Minibinder substitutions against a bacterial 8-oxo-dGTP diphosphatase

The binder covers a largely helical surface near the C-terminus of a bacterial 8-oxo-dGTP diphosphatase. Leucine, methionine, proline and phenylalanine side chains form a nonpolar patch there, bordered by acidic residues and some arginines. All structures and binding effects described here are computed, and none has been tested by experiment.

Target sequence: MARAYARRVPYAPVLTTLAYVVRDGQVLMCHRIARDTDEQYGKWNGLGGKLEQSEDAAAGIIRELAEEAGIVPTAMTLRGTLNWPGFSGPDGHVFGLVFLVTAFEGEPPQRNVEGELRWVPLEDLMDLDMWEGDRHFLPLLFDDDPRPFHAVIPYAAGRPTGVTVTRL

Starting binder sequence: MFETLAAKLEKLDSPQAKKLLRLLREFLKDGDGSEEEAAALIRYASEMANSDDDPAARKVGRKAFFILAAYRQRRRRKKEESQ

Predicted structure:
Amino acid sequence: MARAYARRVPYAPVLTTLAYVVRDGQVLMCHRIARDTDEQYGKWNGLGGKLEQSEDAAAGIIRELAEEAGIVPTAMTLRGTLNWPGFSGPDGHVFGLVFLVTAFEGEPPQRNVEGELRWVPLEDLMDLDMWEGDRHFLPLLFDDDPRPFHAVIPYAAGRPTGVTVTRL
Amino acid sequence: MFETLAAKLEKLDSPQAKKLLRLLREFLKDGDGSEEEAAALIRYASEMANSDDDPAARKVGRKAFFILAAYRQRRRRKKEESQ
């Protein structure tokens, strides 16, 4: 008869926050050009980063927006969650909480430590050089469906290998 | 912006691309269509972006989605500013 299963290693992704800040039909995007040795050099990203041990997701994204863009959000919605197995290599997994920010105080600088900050018109967003997996979820932030999205976008060798989306 | 989108849609063999192109042309025929028509176009673009079998059609669907979303947001802003 079968014994108890061997101990499993829990799924332990790096927890991150990600925000897209919108103003006048434009999205604040970071063009990663600070260091030409960056694997992401030339890519356009939303704002965010890793959660710290003492933060909930809201505290984390509020801190990242202050640090990266000099703004304080005053209207913000959790639009969904993303699980990126393999994003950072075969054992490098990332899980992110994704926010849409529609009102804020402050004015973003033109540069931060990662590169340039630019207001990109929504109609031009898909013309940017971004992670291909981001092209799958970005429309979900901006559609008329009020339900949060929940997606898994696995990566291998820097490319998405699938997309699964659930709305609740 | 819509002329460039229509040209991209014409190049695709996808039935969803052909349907979106037809709906876009109807939307533009007498000037701007209704808010409901704009929302329907966005839903069709989203469907094309997510489920078309052709990767090129999915890419155009994502572009169409953002063009239409941007247009609708600007239209709503102009309406509110005129009050």
């Amino acid at each position: 008869m079968a014994r108890a299963y061997a101990r499993r290693v829990p799924y332990a992704p790096v927890l991150t926050t990600l925000a897209y800040v919108v103003r006048d039909g434009q999205v604040l995007m970071c063009h990663r050009i600070a260091r030409d040795t960056d694997e992401q050099y030339g890519k356009w990203n939303g704002l965010g980063g890793k959660l710290e041990q003492s933060e909930d997701a809201a505290a984390g994204i509020i801190r990242e927006l202050a640090e990266e863009a000099g703004i304080v959000p005053t209207a913000m919605t959790l639009r969904g969650t993303l699980n990126w197995p393999g994003f950072s290599g075969p054992d490098g997994h990332v899980f992110g909480l994704v926010f849409l920010v529609t009102a804020f105080e402050g004015e973003p600088p033109q540069r931060n430590v990662e590169g340039e900050l630019r207001w990109v018109p929504l109609e031009d967003l898909m013309d940017l050089d971004m992670w291909e997996g981001d092209r799958h979820f970005l429309p979900l932030l901006f559609d008329d469906d009020p339900r949060p999205f929940h997606a898994v976008i696995p990566y291998a060798a820097g490319r998405p290998t699938g997309v699964t989306v659930t709305r609740l | 912006m819509f002329e460039t989108l229509a040209a991209k849609l014409e190049k695709l063999d996808s039935p969803q691309a052909k349907k979106l192109l037809r709906l876009l042309r109807e939307f533009l025929k007498d000037g701007d269509g209704s808010e409901e028509e704009a929302a329907a176009l966005i839903r069709y673009a989203s469907e094309m972006a997510n489920s078309d079998d052709d990767p090129a059609a999915r890419k155009v669907g994502r572009k169409a989605f953002f063009i239409l979303a941007a247009y609708r947001q600007r239209r709503r802003r102009k309406k509110e500013e005129s009050q």

The binder has 83 residues and initially meets the target mainly through helix 4. Each round makes one or more substitutions in the parent, meaning the best design so far, and is compared with it.

Round 1. The substitution p.Ser46Lys, in binder helix 3, makes computed binding go down. Ser46 has no persistent target contact, whereas the lysine lies against target Pro139, forms a salt bridge with Asp143 and comes close to the like-charged Arg167. Binder Ala70 also gains contact with target Leu122. Repulsion from Arg167 may offset these gains in this parent, but the contacts alone do not settle the cause. The starting design remains the parent.

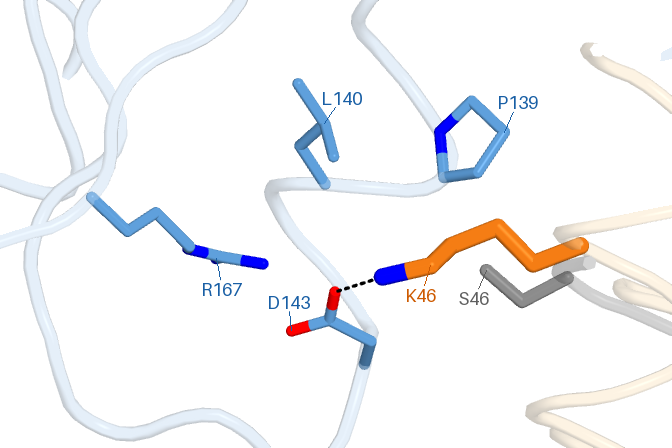
Binder p.Ser46Lys, with the old side chain in gray, the new one in orange, and target Pro139, Leu140, Asp143 and Arg167 in blue. These views use one predicted model apiece and draw its polar contacts as dashes; the text counts only contacts that most of the models share.

Round 2. With p.Lys63Glu and p.Arg77Gln, both in helix 4, the binder is far less likely to bind, by the model. In the parent, Lys63 hydrogen-bonds to the backbone of target Glu123 and pairs with Asp127, while Arg77 pairs with target Asp24. The variant cannot be placed reliably on the target. Removing positive charges that face acidic residues, and making one of them negative, is a plausible cause, though the two effects cannot be separated. Neither substitution is kept.

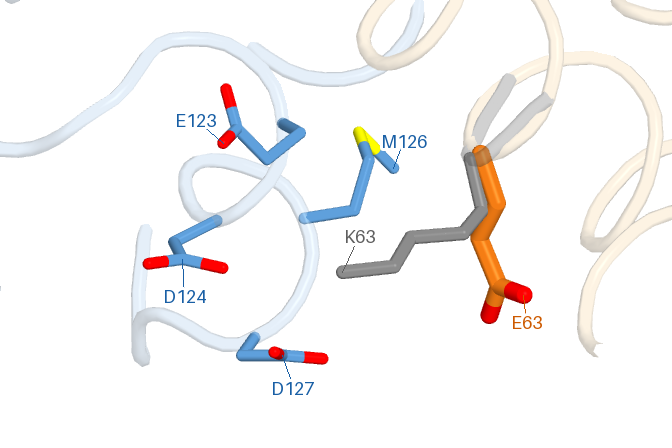
Binder p.Lys63Glu with target Glu123, Asp124, Met126 and Asp127.

Round 3. Helix 4 receives p.Arg62Trp, p.Phe66Ile, p.Arg72Lys and p.Arg74Tyr, and the predicted effect is strongly negative. Parent Phe66 sits in the nonpolar patch formed by target Leu122, Leu125, Met126, Leu138, Pro139 and Phe142. Arg62 rests against target Met126 and Arg135, and Arg72 and Arg74 form salt bridges with Asp144 and Glu123, respectively. No dependable complex emerges for the variant. Isoleucine may fill the patch poorly, tryptophan may crowd its edge, and tyrosine cannot keep a salt bridge. The whole set is dropped.

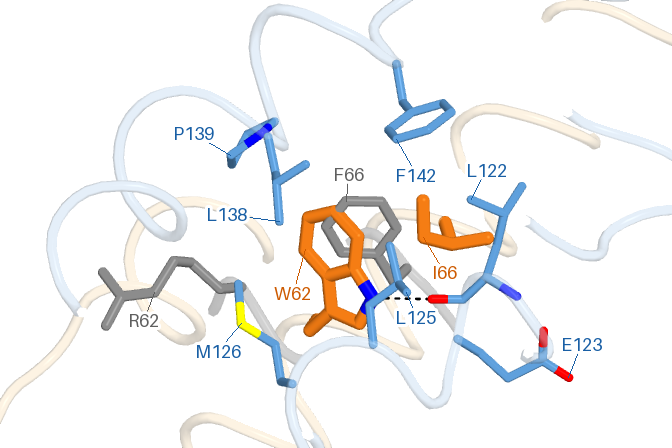
Binder p.Arg62Trp and p.Phe66Ile with target Leu122, Glu123, Leu125, Met126, Leu138, Pro139 and Phe142.

Round 4. On its own, p.Ile67Glu in helix 4 is predicted to be very harmful. Ile67 lies against target Glu123, so the substitution would replace a nonpolar contact with neighboring negative charges. That repulsion probably helps explain why the model no longer settles on a binding arrangement. Ile67 stays.

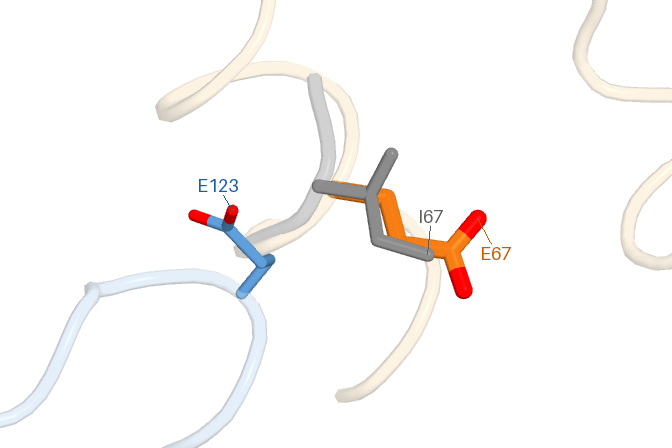
Binder p.Ile67Glu beside target Glu123.

Round 5. The combination of p.Asp30Ala, p.Ala49Val, p.Arg62Ala and p.Tyr71His is superior by the score. In helix 3, Ala49 has no lasting target contact, but Val49 rests against target His136 and makes a backbone hydrogen bond to it. Neighboring binder Asn50 gains hydrogen bonds to the side chain and backbone of His136, plus contact with target Val163. In helix 4, Ala62 keeps the contact with target Met126 and gives up the one with Arg135, which may relieve repulsion between arginines. Positions 30 (helix 2) and 71 (helix 4) make no consistent target contact before or after. Closer engagement of helix 3 is a reasonable explanation, although no single substitution can take the credit. All four enter the new parent.

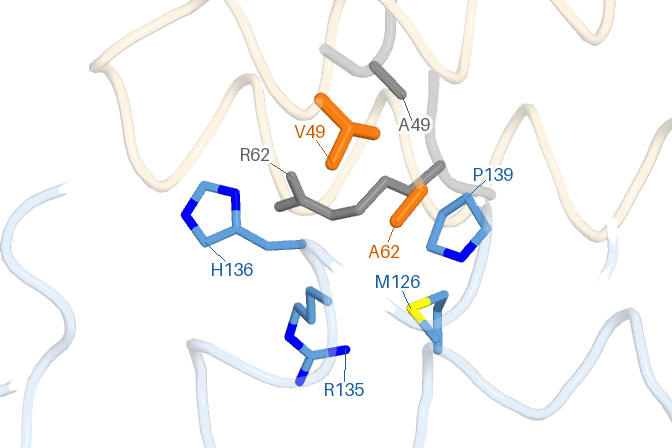
Binder p.Arg62Ala and p.Ala49Val with target Met126, Arg135, His136 and Pro139.

Round 6. Computed binding goes down sharply with p.Ser46Asp, p.Ala62Leu, p.Phe65Leu and p.Phe66Ser. In the parent, Ser46 only grazes target Pro139 and Leu140, Ala62 touches Met126, and Phe65 lies over Pro139, Phe142 and Asp143, next to Phe66 in the patch. The variant's position on the target is uncertain. Losing both aromatic rings, one of them to a small polar serine, would leave much of the nonpolar surface uncovered. Aspartate at 46 could also repel target Asp143. The parent is unchanged.

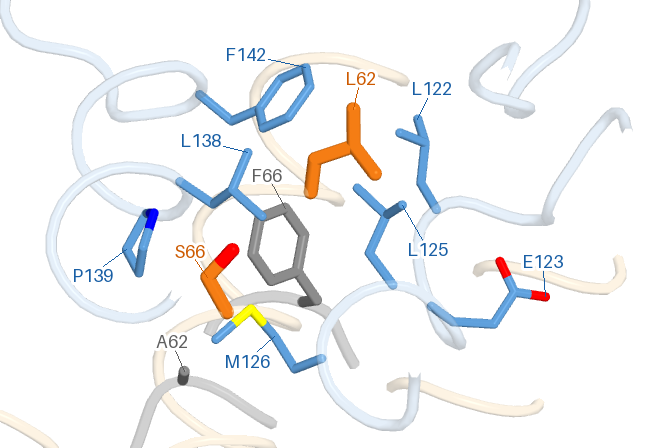
Binder p.Phe66Ser and p.Ala62Leu with target Leu122, Glu123, Leu125, Met126, Leu138, Pro139 and Phe142.

Round 7. The single substitution p.Phe66Met is far inferior by the score. The phenylalanine spans the patch from target Leu122 to Phe142, and with methionine the model finds no trustworthy placement. Methionine is also large and nonpolar, but it is flexible and has no flat face. This suggests that the patch needs the shape and rigidity of the ring as well as its hydrophobicity. Phe66 is retained.

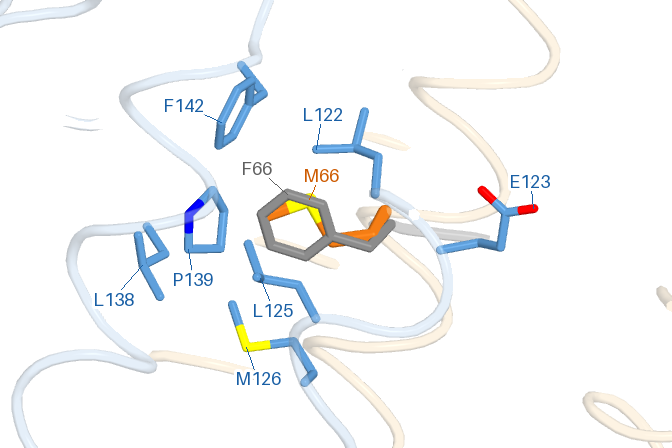
Binder p.Phe66Met with target Leu122, Glu123, Leu125, Met126, Leu138, Pro139 and Phe142.

Round 8. Together, p.Asn50Gly and p.Phe66His have a large negative predicted effect. Glycine removes the helix 3 side chain that hydrogen-bonds to target His136 and touches Val163, and it tends to loosen helices. Histidine keeps a ring at 66, but a smaller, polar one that is probably ill suited to the leucine-rich patch. The complex is not convincingly modeled, and either change could be responsible. Both are discarded.

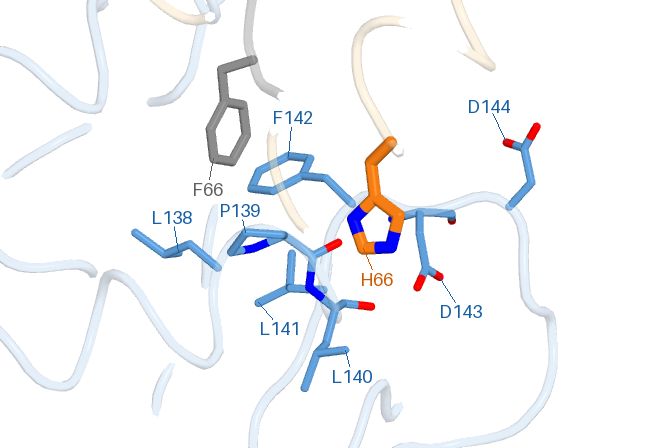
Binder p.Phe66His, overlaid on the parent's pose, with target residues Leu138 through Asp144.

Round 9. A binder carrying p.Phe65Ile and p.Arg77Asn is less likely to bind, by the model. Where Phe65 reaches target Pro139, Phe142 and Asp143, Ile65 keeps only Phe142. Arg77 merely brushes target Asp24 and Gly25 in this parent, and Asn77 likewise brushes Asp24. The binder shifts, bringing its Ile42, Ala69 and Ala70 against target Asp143, Phe142 and Gly25, respectively, while Asn50 loses its hold on His136 and Val163. The Phe65 ring may therefore help set an orientation in which helix 3 engages, though it is not changed alone here. The parent stands.

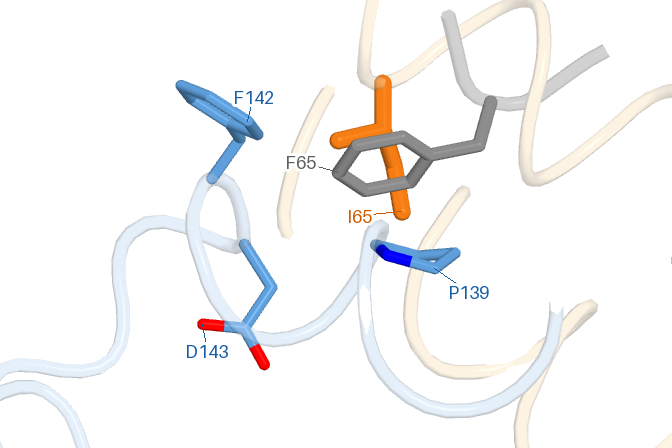
Binder p.Phe65Ile with target Pro139, Phe142 and Asp143.

Round 10. The helix 4 set p.Lys59Trp, p.Phe65Lys, p.Arg72Asn and p.Arg74Asp is predicted to be severely harmful. Parent Lys59 lies against the like-charged target Arg135, so replacing it could ease some repulsion. However, the set also puts a charge in place of the Phe65 ring, removes the partner of target Asp144, and turns the partner of Glu123 into an acid. These changes may together explain why no well-defined complex is obtained. None is carried forward.

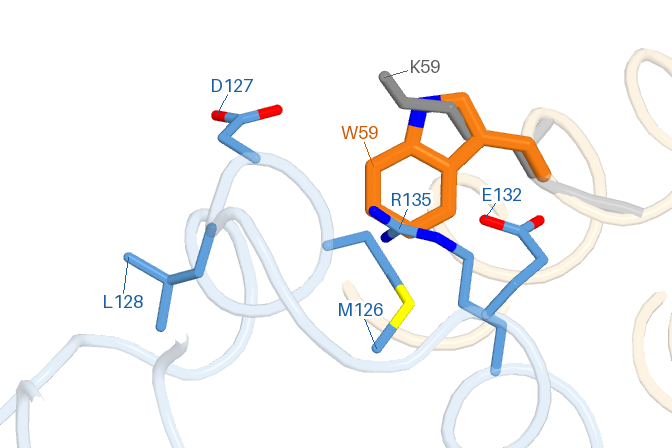
Binder p.Lys59Trp, overlaid on the parent's pose, with target Met126, Asp127, Leu128, Glu132 and Arg135.

Round 11. The substitution p.Ser46Lys is made again, now in the parent from round 5, and computed binding goes up. Serine's faint contact with target Pro139 and Leu140 gives way to a lysine that rests on Pro139 and pairs with Asp143, still near Arg167. Binder Asn50 loses its hydrogen bond to the His136 backbone. The lysine's contacts match those in round 1, so they do not explain the opposite outcome. Possibly the salt bridge pays off only once helix 3 is seated against target His136. Lys46 joins the parent.

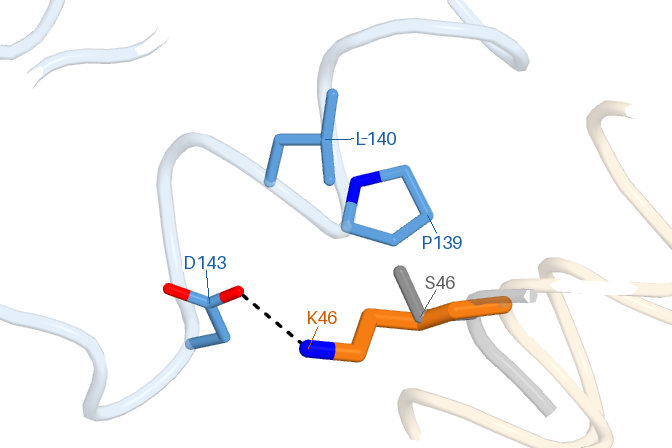
Binder p.Ser46Lys with target Pro139, Leu140 and Asp143.

Round 12. Pairing p.Arg58Ile with p.Phe65Leu makes the design much less likely to bind, by the model. Arg58, in helix 4, forms a salt bridge with target Glu132, lies along Arg135 and His136, and hydrogen-bonds to His136. Isoleucine can supply neither polar interaction, and leucine at 65 offers less surface to target Pro139 and Phe142 than a ring does. Either loss could account for the variant's poorly determined placement. Arg58 and Phe65 remain.

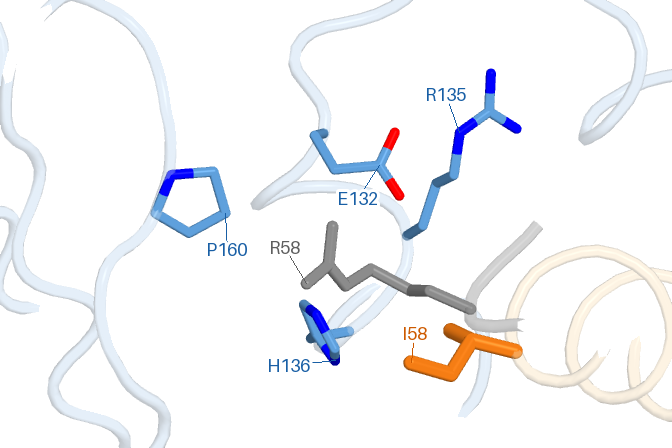
Binder p.Arg58Ile with target Glu132, Arg135, His136 and Pro160.

Round 13. For p.Lys63Val with p.Ala70Lys, both in helix 4, the predicted effect is heavily negative. Lys63 lies along target Met126 while bonding to the Glu123 backbone and Asp127, a role that short, uncharged valine cannot fill. Ala70 sits against target Glu123, where lysine has a suitable charge but may lack room. The model gives no credible bound structure to distinguish these explanations, and the pair is set aside.

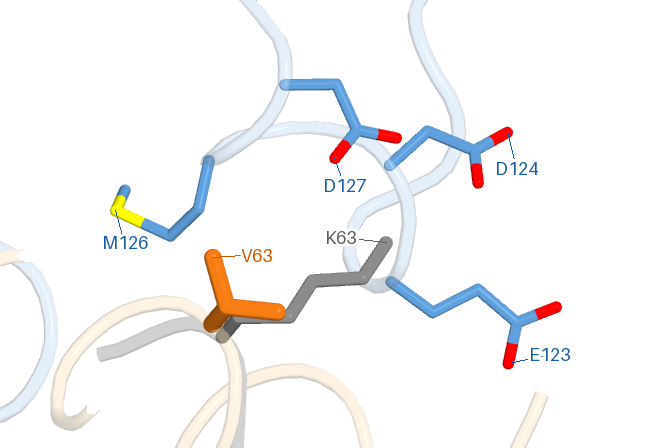
Binder p.Lys63Val, overlaid on the parent's pose, with target Glu123, Asp124, Met126 and Asp127.

Round 14. The substitutions p.Arg43Glu and p.Ala69Arg are predicted to be helpful. Position 43, in helix 3, has no regular target contact with either side chain. In helix 4, Ala69 also has none, but Arg69 lies against target Phe142 and hydrogen-bonds to its backbone. Binder Arg76 gains a salt bridge with target Asp144 as well. Arginine's long stem and polar tip seem to suit this boundary between the patch and the acidic loop, although an indirect contribution from Glu43 cannot be excluded. Both are adopted.

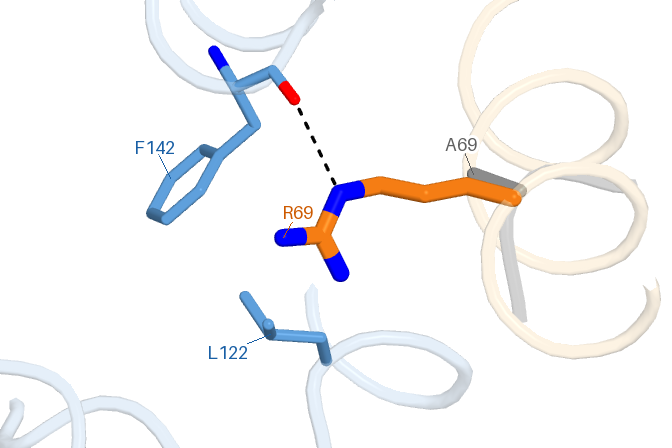
Binder p.Ala69Arg with target Leu122 and Phe142.

Round 15. With p.Lys8Glu and p.Val49Ala, computed binding goes down a long way. Lys8, in helix 1, makes only marginal contact with target Asp127, and Glu8 has no stable contact. Ala49 keeps the backbone hydrogen bond to target His136 but no longer nestles against it. Binder Asn50 loses His136 and Val163, and Arg58 loses Arg135, while Lys46 gains Leu140. As in round 5, valine appears to support the contacts around it, but the charge reversal at position 8 may share responsibility. Neither substitution is retained.

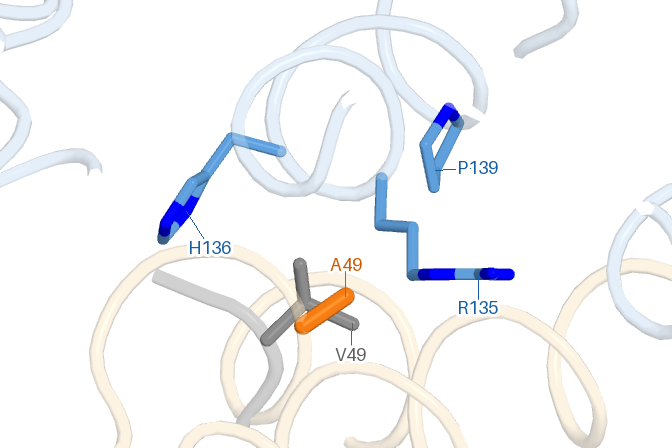
Binder p.Val49Ala with target Arg135, His136 and Pro139.

The best design overall is the one from round 14, which carries p.Asp30Ala, p.Arg43Glu, p.Ser46Lys, p.Ala49Val, p.Arg62Ala, p.Ala69Arg and p.Tyr71His. It is far superior to the starting design by the score, and its interface is modeled with confidence.

Final binder sequence: MFETLAAKLEKLDSPQAKKLLRLLREFLKAGDGSEEEAAALIEYAKEMVNSDDDPAARKVGAKAFFILRAHRQRRRRKKEESQ

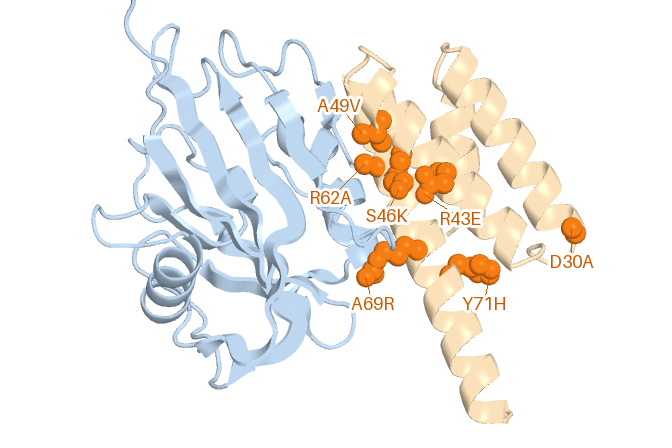
The whole final complex, with the target in pale blue, the binder in pale orange, and side chains that differ from the start as orange spheres.

For this target, the predictions favor a helix that presents phenylalanines at binder positions 65 and 66 to the nonpolar patch. The evidence is firmest for Phe66, where even methionine is a poor replacement, while Phe65 is only ever changed alongside other residues. Alanines at 62 and 70 fit against target Met126 and Glu123.

Around the patch, the favored designs use long, basic side chains: Arg58 toward target Glu132 and His136, Lys63 toward Asp124 and Asp127, Arg69 toward the Phe142 backbone, and Arg72 and Arg76 toward Asp144. Helix 3 adds a compact nonpolar Val49 and a hydrogen-bonding Asn50 at target His136. Lys46, facing target Asp143, is favored only after the round 5 substitutions are in place.

The predictions argue against acidic residues facing the target's acidic border, most clearly at binder position 67. They also disfavor giving up either aromatic ring and, with less certainty, shortening Val49, Asn50, Arg58 or Lys63.